Mutational analysis of a nanobody designed against the RelE toxin

The target was the mRNA-degrading endonuclease RelE from Flavobacteriaceae: MIVEYSKMFLKDIQKISDNTLKKQLLESINLFKNAYSLLEVPNIKKLKGHPEAYRFRLGKYRLGFYYNGKKIEMERFVKRENIYKLFP

The starting binder was a 116-residue nanobody: QLQLVESGGGLVQAGGSMRLSCAASGTIINYVTGWHRQAPGKQRELVAKILDEDTEYDDSVKGRFTISRDNTKNTVYLQMNSLKVEDTAVYYCAAGFILEGRPTYWGQGTQVTVSS

Predicted starting complex, target first:
């Protein structure tokens, strides 16, 4: 799948100082790039009331993204307690 | 797939100034971009890198060199002032995705020669 990055997502990931978390996130992004559809990607939840909005679980963090059937737009990467007020 | 092309190198006298440019074939906003150099007989070394407003410089060039970039033109610049003979090297443009921690794309290099 094609993966694009919002400016806010880039700001979120610039703040990461934990090298293990950076590596895990990079591996997850590569999983999205190599997958044919979201059905191949574990730990995803579709957000009710938001037909293109999803979140992906990575430990204590959540990756909020939009998916239109061809492209993934990475929007937010924040701690679990913050995702619902920051994404969508 | 990102291609990088350097320009602006050449011969300059010590104490002079030179500006290098690096044109990218696509958007660079999600890359750490920068300049490395390799002097004869030495290993390639970081000169400067930039991500958004955050810059990093090698100690040997601090205060003399300034890195900048224009995300609308997908171009990275290195302004080199107060040049020394020791700055003589091939200068390479480099880019790497934010999370990778090292460059994965390289230009072909441009020669900078500082004469006394």
């Amino acid at each position: 799948m094609i993966v694009e990055y919002s400016k806010m997502f880039l700001k979120d990931i610039q703040k990461i100082s934990d090298n293990t978390l950076k590596k895990q996130l990079l591996e997850s992004i590569n999983l999205f790039k190599n997958a044919y559809s979201l059905l191949e990607v574990p730990n995803i939840k579709k957000l009710k009331g938001h037909p293109e909005a999803y979140r992906f679980r990575l430990g204590k963090y959540r990756l909020g993204f939009y998916y239109n059937g061809k492209k993934i737009e990475m929007e937010r990467f924040v701690k679990r307690e913050n995702i619902y007020k920051l994404f969508p | 797939q990102l291609q990088l092309v350097e320009s602006g190198g050449g011969l300059v006298q010590a104490g002079g100034s030179m500006r290098l440019s690096c044109a990218a074939s696509g958007t660079i906003i999600n890359y750490v971009t920068g300049w490395h150099r390799q002097a004869p007989g030495k290993q390639r070394e970081l000169v400067a890198k930039i991500l958004d407003e955050d810059t990093e410089y090698d100690d040997s060039v601090k205060g003399r060199f300034t890195i900048s970039r224009d995300n609308t033109k997908n171009t990275v610049y290195l302004q080199m002032n107060s040049l020394k003979v020791e700055d003589t090297a091939v200068y390479y443009c480099a880019a790497g995705f934010i999370l990778e921690g090292r460059p994965t794309y390289w230009g072909q290099g441009t020669q900078v020669t500082v004469s006394s």

The site comprised RelE's helical residues Lys7, Leu10, Lys11, Ile13, Gln14, Lys22, Leu25, Leu26 and Ile29, with Tyr5 on a strand and Ser6 in a loop. Numbering runs sequentially along each chain rather than following an antibody scheme. All structures and outcomes were computational predictions, and real binding may differ. Each mutant was made from, and compared with, the best design so far, termed the incumbent.

The first mutant combined Leu51→Asn in CDR2 with Phe97→Val and Ile98→Met in CDR3. On the target, Leu51 had touched Gln14; Phe97 had touched Tyr5, Leu26 and Ile29; and Ile98 had touched Leu10 and Ile13. The binder bearing these mutations was predicted to underperform the incumbent. It could not be placed reliably, perhaps because hydrophobic contact had been lost.

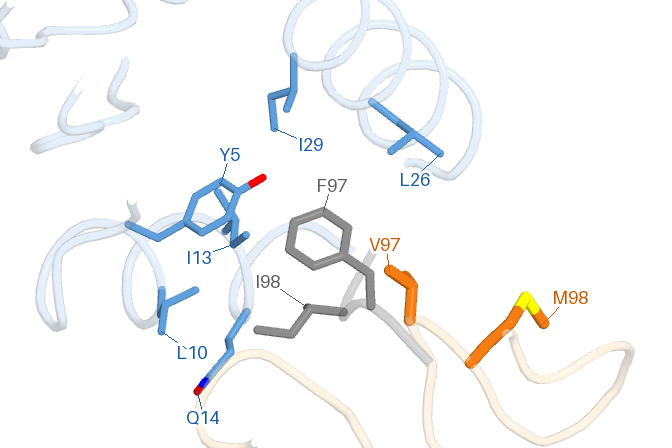
Phe97→Val and Ile98→Met are overlaid on the earlier pose near target Tyr5, Ile13 and Leu26, with old side chains gray, new ones orange and target residues blue. Dashes in these pictures mark polar contacts in a single prediction; some don't hold up in repeat predictions, and the text doesn't count them.

Asn30→Met altered a CDR1 residue that had rested against target Tyr5. It registered as an upgrade to predicted binding, and the mutant became the incumbent. Methionine kept that contact and also reached target Phe9, Leu10 and Ile13, suggesting that a flexible, nonpolar chain suited this hydrophobic patch better than a short amide.

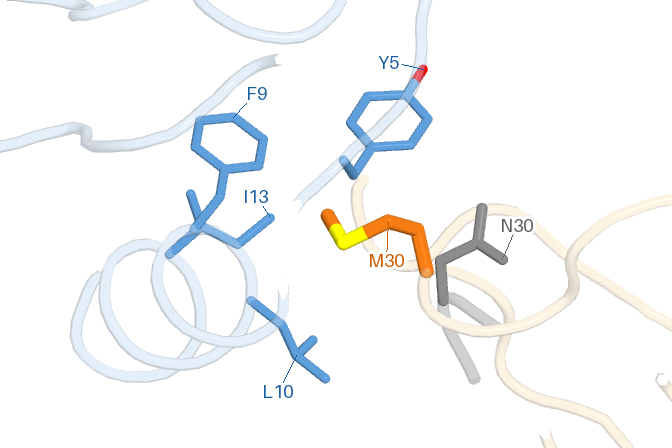
Asn30→Met is shown with target Tyr5, Phe9, Leu10 and Ile13.

Leu51→Met, Asp52→Glu and Asp54→Glu lengthened three CDR2 side chains. Leu51 had contacted target Gln14, which Asp54 only grazed, while Asp52 had formed salt bridges with target Lys7 and Lys11 and touched Leu10. All told, this variant bound far more weakly in the prediction. No dependable pose emerged, so preserving charge was apparently insufficient.

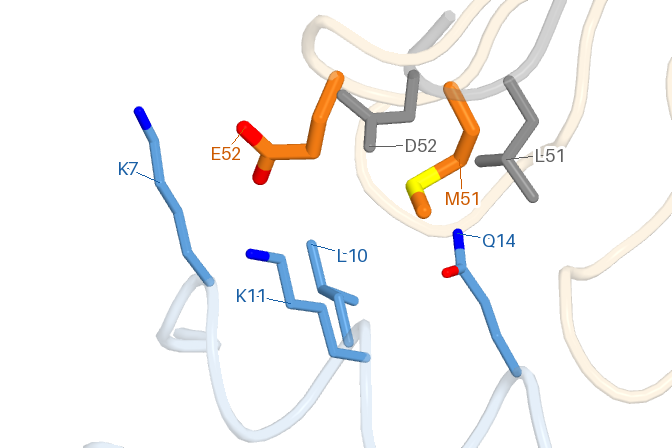
Asp52→Glu and Leu51→Met are shown with target Lys7, Leu10, Lys11 and Gln14.

Ile29→Trp in CDR1 accompanied Ile98→Phe and Leu99→Ala in CDR3. The binder's Ile29 had brushed target Leu10, Ile98 had met target Ile13, and Leu99 had nestled among target Ile13, Lys22, Leu25 and Leu26. These mutations made for a far worse predicted binder. Its placement was uncertain; truncating Leu99 or crowding position 98 could have been responsible.

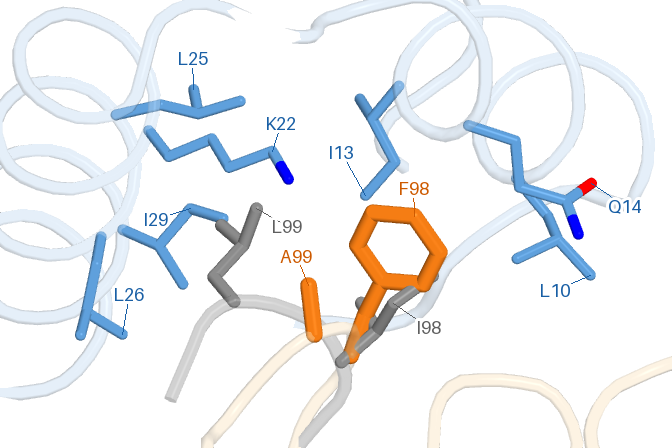
Leu99→Ala and Ile98→Phe are overlaid on the earlier pose near target Ile13, Lys22, Leu25 and Leu26.

Leu51→Tyr, Leu99→Tyr and Glu100→Val replaced residues touching, respectively, target Gln14, the patch around Leu25, and Leu26. Given these mutations, the nanobody was expected to bind far worse. No convincing complex was obtained. Tyrosine may have been too bulky at position 99, although no mutation was tested separately.

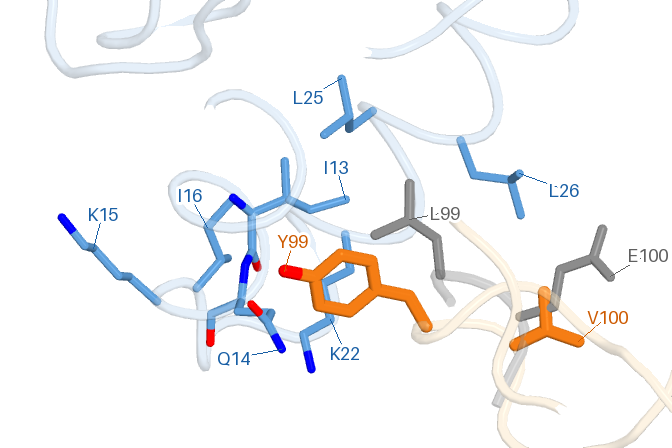
Leu99→Tyr and Glu100→Val are overlaid on the earlier pose near target Ile13, Lys22, Leu25 and Leu26.

Ile29→Leu, Met30→Ser and Asp54→Lys changed the methionine spanning target Tyr5, Phe9, Leu10 and Ile13, along with two residues in marginal contact with target Leu10 and Gln14. This variant was a stronger predicted binder than the incumbent and replaced it. Ser30 retained target Tyr5 and Leu10, Leu29 skimmed the latter, and Lys54 had no consistent partner. Target Gln14 gained a hydrogen bond from Asp52 and contact with Ile98, so a resettling of the loops may have outweighed the lost methionine contacts.

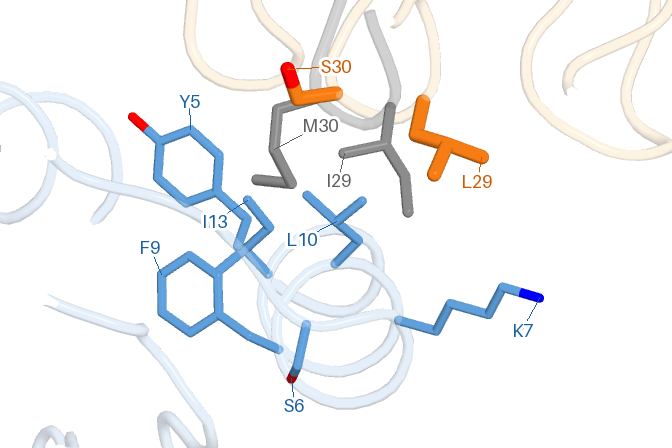
Met30→Ser and Ile29→Leu are shown with target Tyr5, Phe9, Leu10 and Ile13.

Ser30→Trp, Ile98→Leu and Glu100→Ser followed. Ser30 had touched target Tyr5 and Leu10, Ile98 had touched target Leu10, Ile13 and Gln14, and Glu100 had scarcely reached target Leu26. The binder bearing them fell far short of the incumbent in predicted binding. Its pose was unresolved, possibly because the indole could not fit where serine had sat.

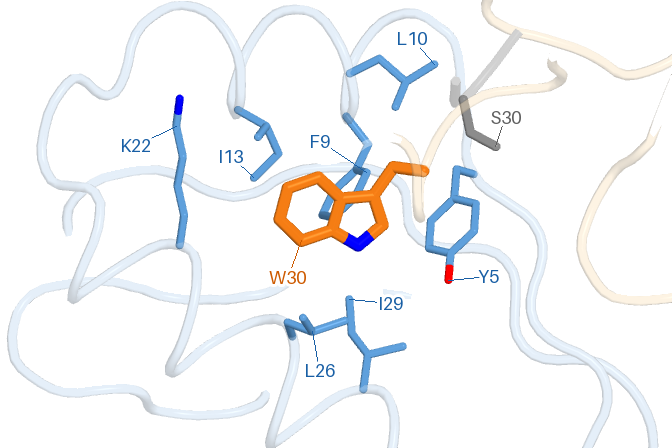
Ser30→Trp is shown with target Tyr5, Phe9, Leu10 and Ile13.

Ser30→Met and Phe97→Tyr altered two neighbours of target Tyr5, with Phe97 also lying against target Leu26 and Ile29. The pair amounted to a large downgrade in modelled binding. No contacts could be trusted. Since methionine had been accepted earlier, suspicion fell on the new hydroxyl in nonpolar surroundings, although the background had also changed.

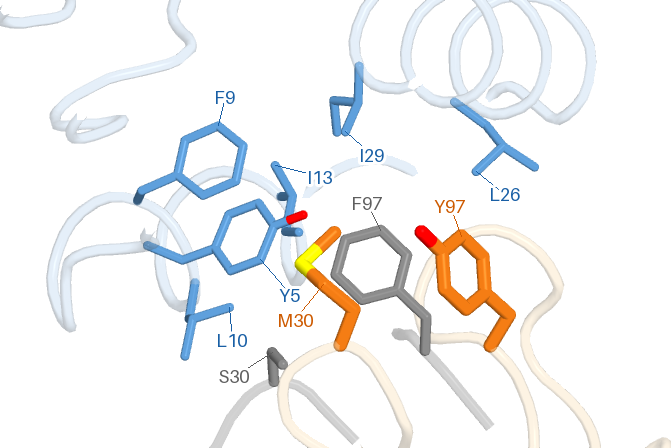
Phe97→Tyr and Ser30→Met are shown with target Tyr5, Leu10, Leu26 and Ile29.

Phe97→Trp and Leu99→Phe enlarged the CDR3 residues that together covered target Tyr5, Ile13, Lys22, Leu25, Leu26 and Ile29. Overall, the variant was computed to bind far more weakly. It lacked a credible pose, consistent with a surface that required a particular shape as well as hydrophobicity.

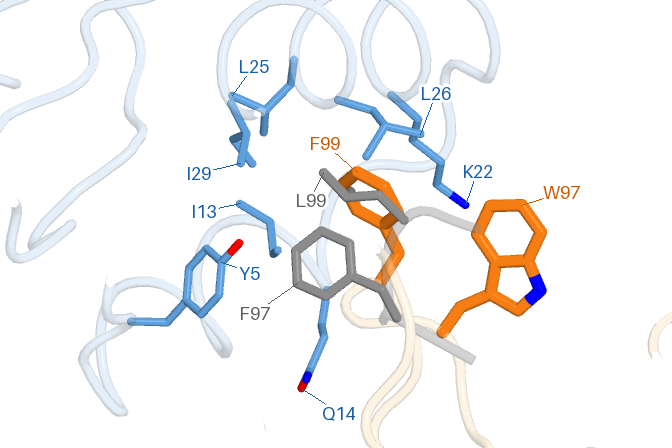
Leu99→Phe and Phe97→Trp are shown with target Tyr5, Ile13, Leu25 and Leu26.

Leu29→Trp, on its own, replaced a residue that had only skimmed target Leu10. Against RelE, it made for a worse predicted binder. The indole lay against target Tyr5, Ser6, Lys7 and Leu10, a broader footprint that did not explain the decline.

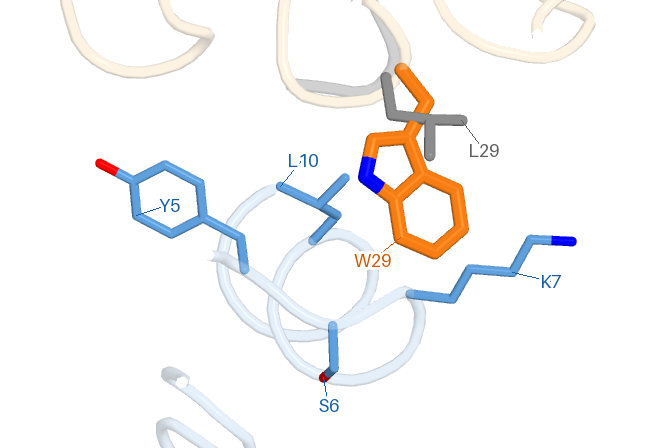
Leu29→Trp is shown with target Tyr5, Ser6, Lys7 and Leu10.

Leu29→Trp was then combined with Asp52→Ile and Ile98→Val. Leu29 had grazed target Leu10, Asp52 had hydrogen-bonded to target Gln14, and Ile98 had contacted both of these and Ile13. With these mutations the nanobody was expected to bind better, and it became the incumbent. Trp29 now hydrogen-bonded to the backbone of target Tyr5, and both it and Ile52 leaned on target Lys7 and Leu10. Val98 touched only target Ile13, Glu53 gained a salt bridge to target Lys7, and Ser30 lost target Leu10. Because tryptophan alone had been unfavorable, one or both accompanying mutations presumably helped the loops seat better.

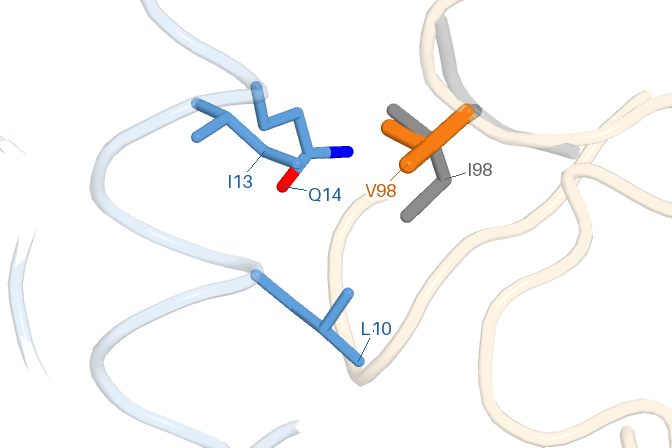
Ile98→Val is shown with target Leu10, Ile13 and Gln14.

Ser30→Asp and Ile52→Thr increased polarity where serine had met target Tyr5 and isoleucine had met target Lys7 and Leu10. This variant was a weaker predicted binder than the incumbent. Asp30 stayed against target Tyr5, while Thr52 kept target Leu10, lost Lys7 and hydrogen-bonded to Gln14, which Val98 also reached. These gains may not have repaid the cost of partly burying a carboxylate or shrinking a nonpolar contact.

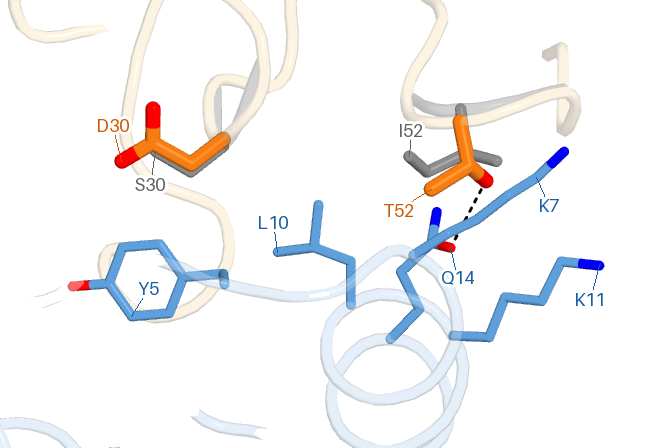
Ile52→Thr and Ser30→Asp are shown with target Tyr5, Lys7, Leu10 and Gln14.

Leu51→Phe introduced a ring where leucine had rested on target Gln14. The binder bearing it underperformed the incumbent in the prediction. Phe51 contacted target Leu10 and Gln14, Glu100 reached target Leu26, and Ile52 shifted from target Lys7 to Lys11. The ring may have disturbed its neighbour without sufficient compensation.

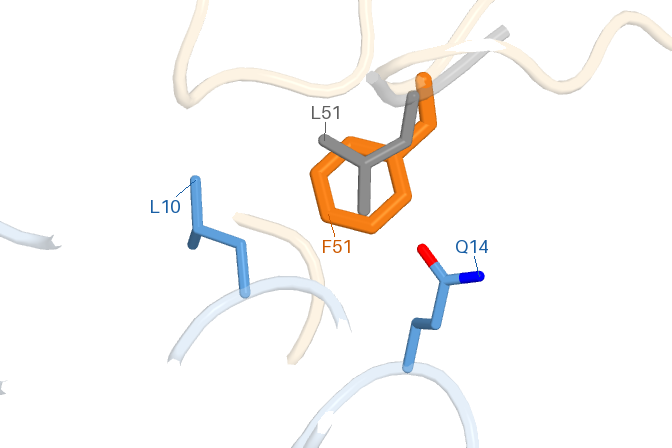
Leu51→Phe is shown with target Leu10 and Gln14.

Leu51→Pro, Ile52→Trp and Val98→Leu replaced the residues touching target Gln14, the Lys7 and Leu10 pair, and Ile13, respectively. Together they represented a large downgrade to predicted binding. The binder had no well-defined position; backbone strain from proline and crowding by the larger side chains were both plausible causes.

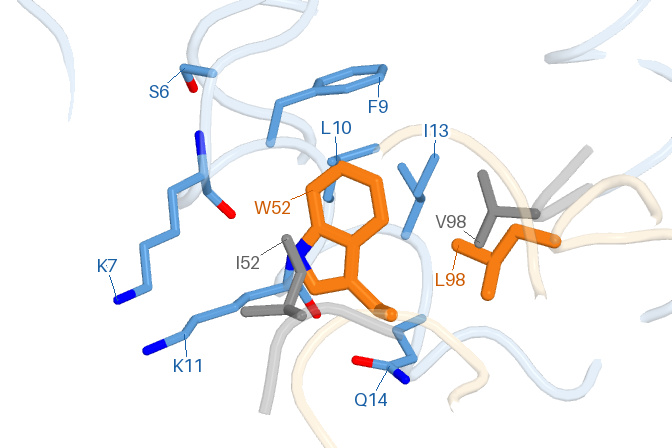
Ile52→Trp and Val98→Leu are overlaid on the earlier pose near target Lys7, Leu10 and Ile13.

Leu51→Tyr and Lys54→Asp changed two CDR2 residues that by then both lay against target Gln14. All told, the variant was predicted to bind more strongly, and it became the incumbent. Tyr51 contacted target Leu10 and Gln14 and hydrogen-bonded to the Leu10 backbone, Asp54 hydrogen-bonded to target Gln14, and Ser30 regained target Leu10. A hydroxyl able to bond with the backbone might explain the contrast with phenylalanine, but its contribution could not be separated from that of Asp54.

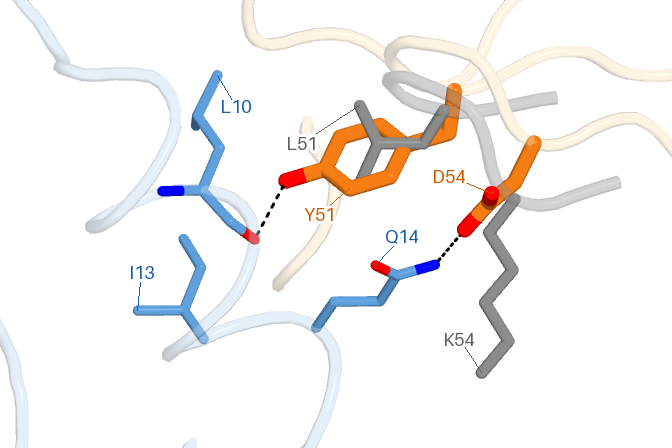
Leu51→Tyr and Lys54→Asp are shown with target Leu10, Ile13 and Gln14.

Trp29→Pro, Tyr51→Ile and Phe97→Leu exchanged three aromatic residues. The first two had bonded to the target backbone at Tyr5 and Leu10, and the third had contacted target Tyr5, Leu26 and Ile29. The combination made for a far worse binder in the prediction. No reliable pose remained, plausibly reflecting the joint loss of hydrogen bonds and ring packing.

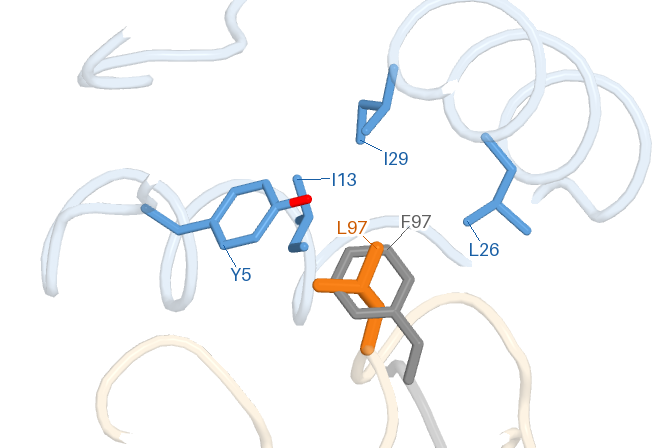
Phe97→Leu is shown with target Tyr5, Ile13, Leu26 and Ile29.

The best design overall thus differed from the start by Ile29→Trp, Asn30→Ser, Leu51→Tyr, Asp52→Ile and Ile98→Val. It was predicted to bind far better than the starting nanobody, with a confidently modelled interface.

Its sequence was: QLQLVESGGGLVQAGGSMRLSCAASGTIWSYVTGWHRQAPGKQRELVAKIYIEDTEYDDSVKGRFTISRDNTKNTVYLQMNSLKVEDTAVYYCAAGFVLEGRPTYWGQGTQVTVSS

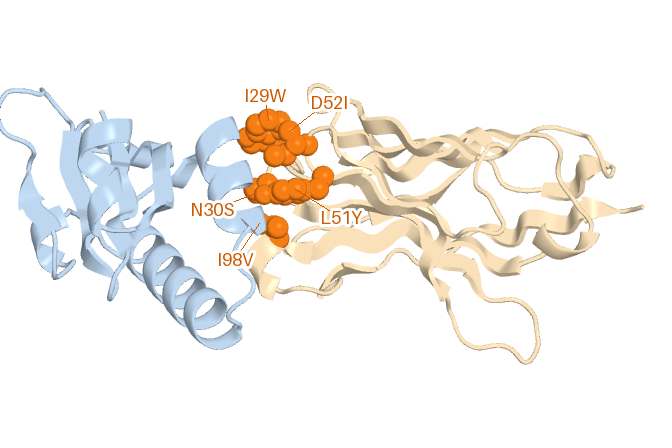
The final complex is shown with the target pale blue, the binder pale orange and side chains that differ from the start as orange spheres.

Taken together, the predictions favored a closely fitted hydrophobic CDR3: Phe97 against target Tyr5, Leu26 and Ile29, a β-branched Val98 on target Ile13, and Leu99 among target Ile13, Lys22, Leu25 and Leu26. Around target Leu10 they favored a small Ser30, an aliphatic Ile52, and aromatic residues able to hydrogen-bond to the target backbone, Trp29 and Tyr51, although each of these four entered only alongside other mutations. Acidic side chains suited the polar rim, where Glu53 paired with target Lys7 and Lys11, and Asp54 with target Gln14. The predictions disfavored phenylalanine at binder position 51 and every combination that replaced Phe97 or Leu99, put leucine, methionine or phenylalanine at position 98, or introduced proline into a contacting loop.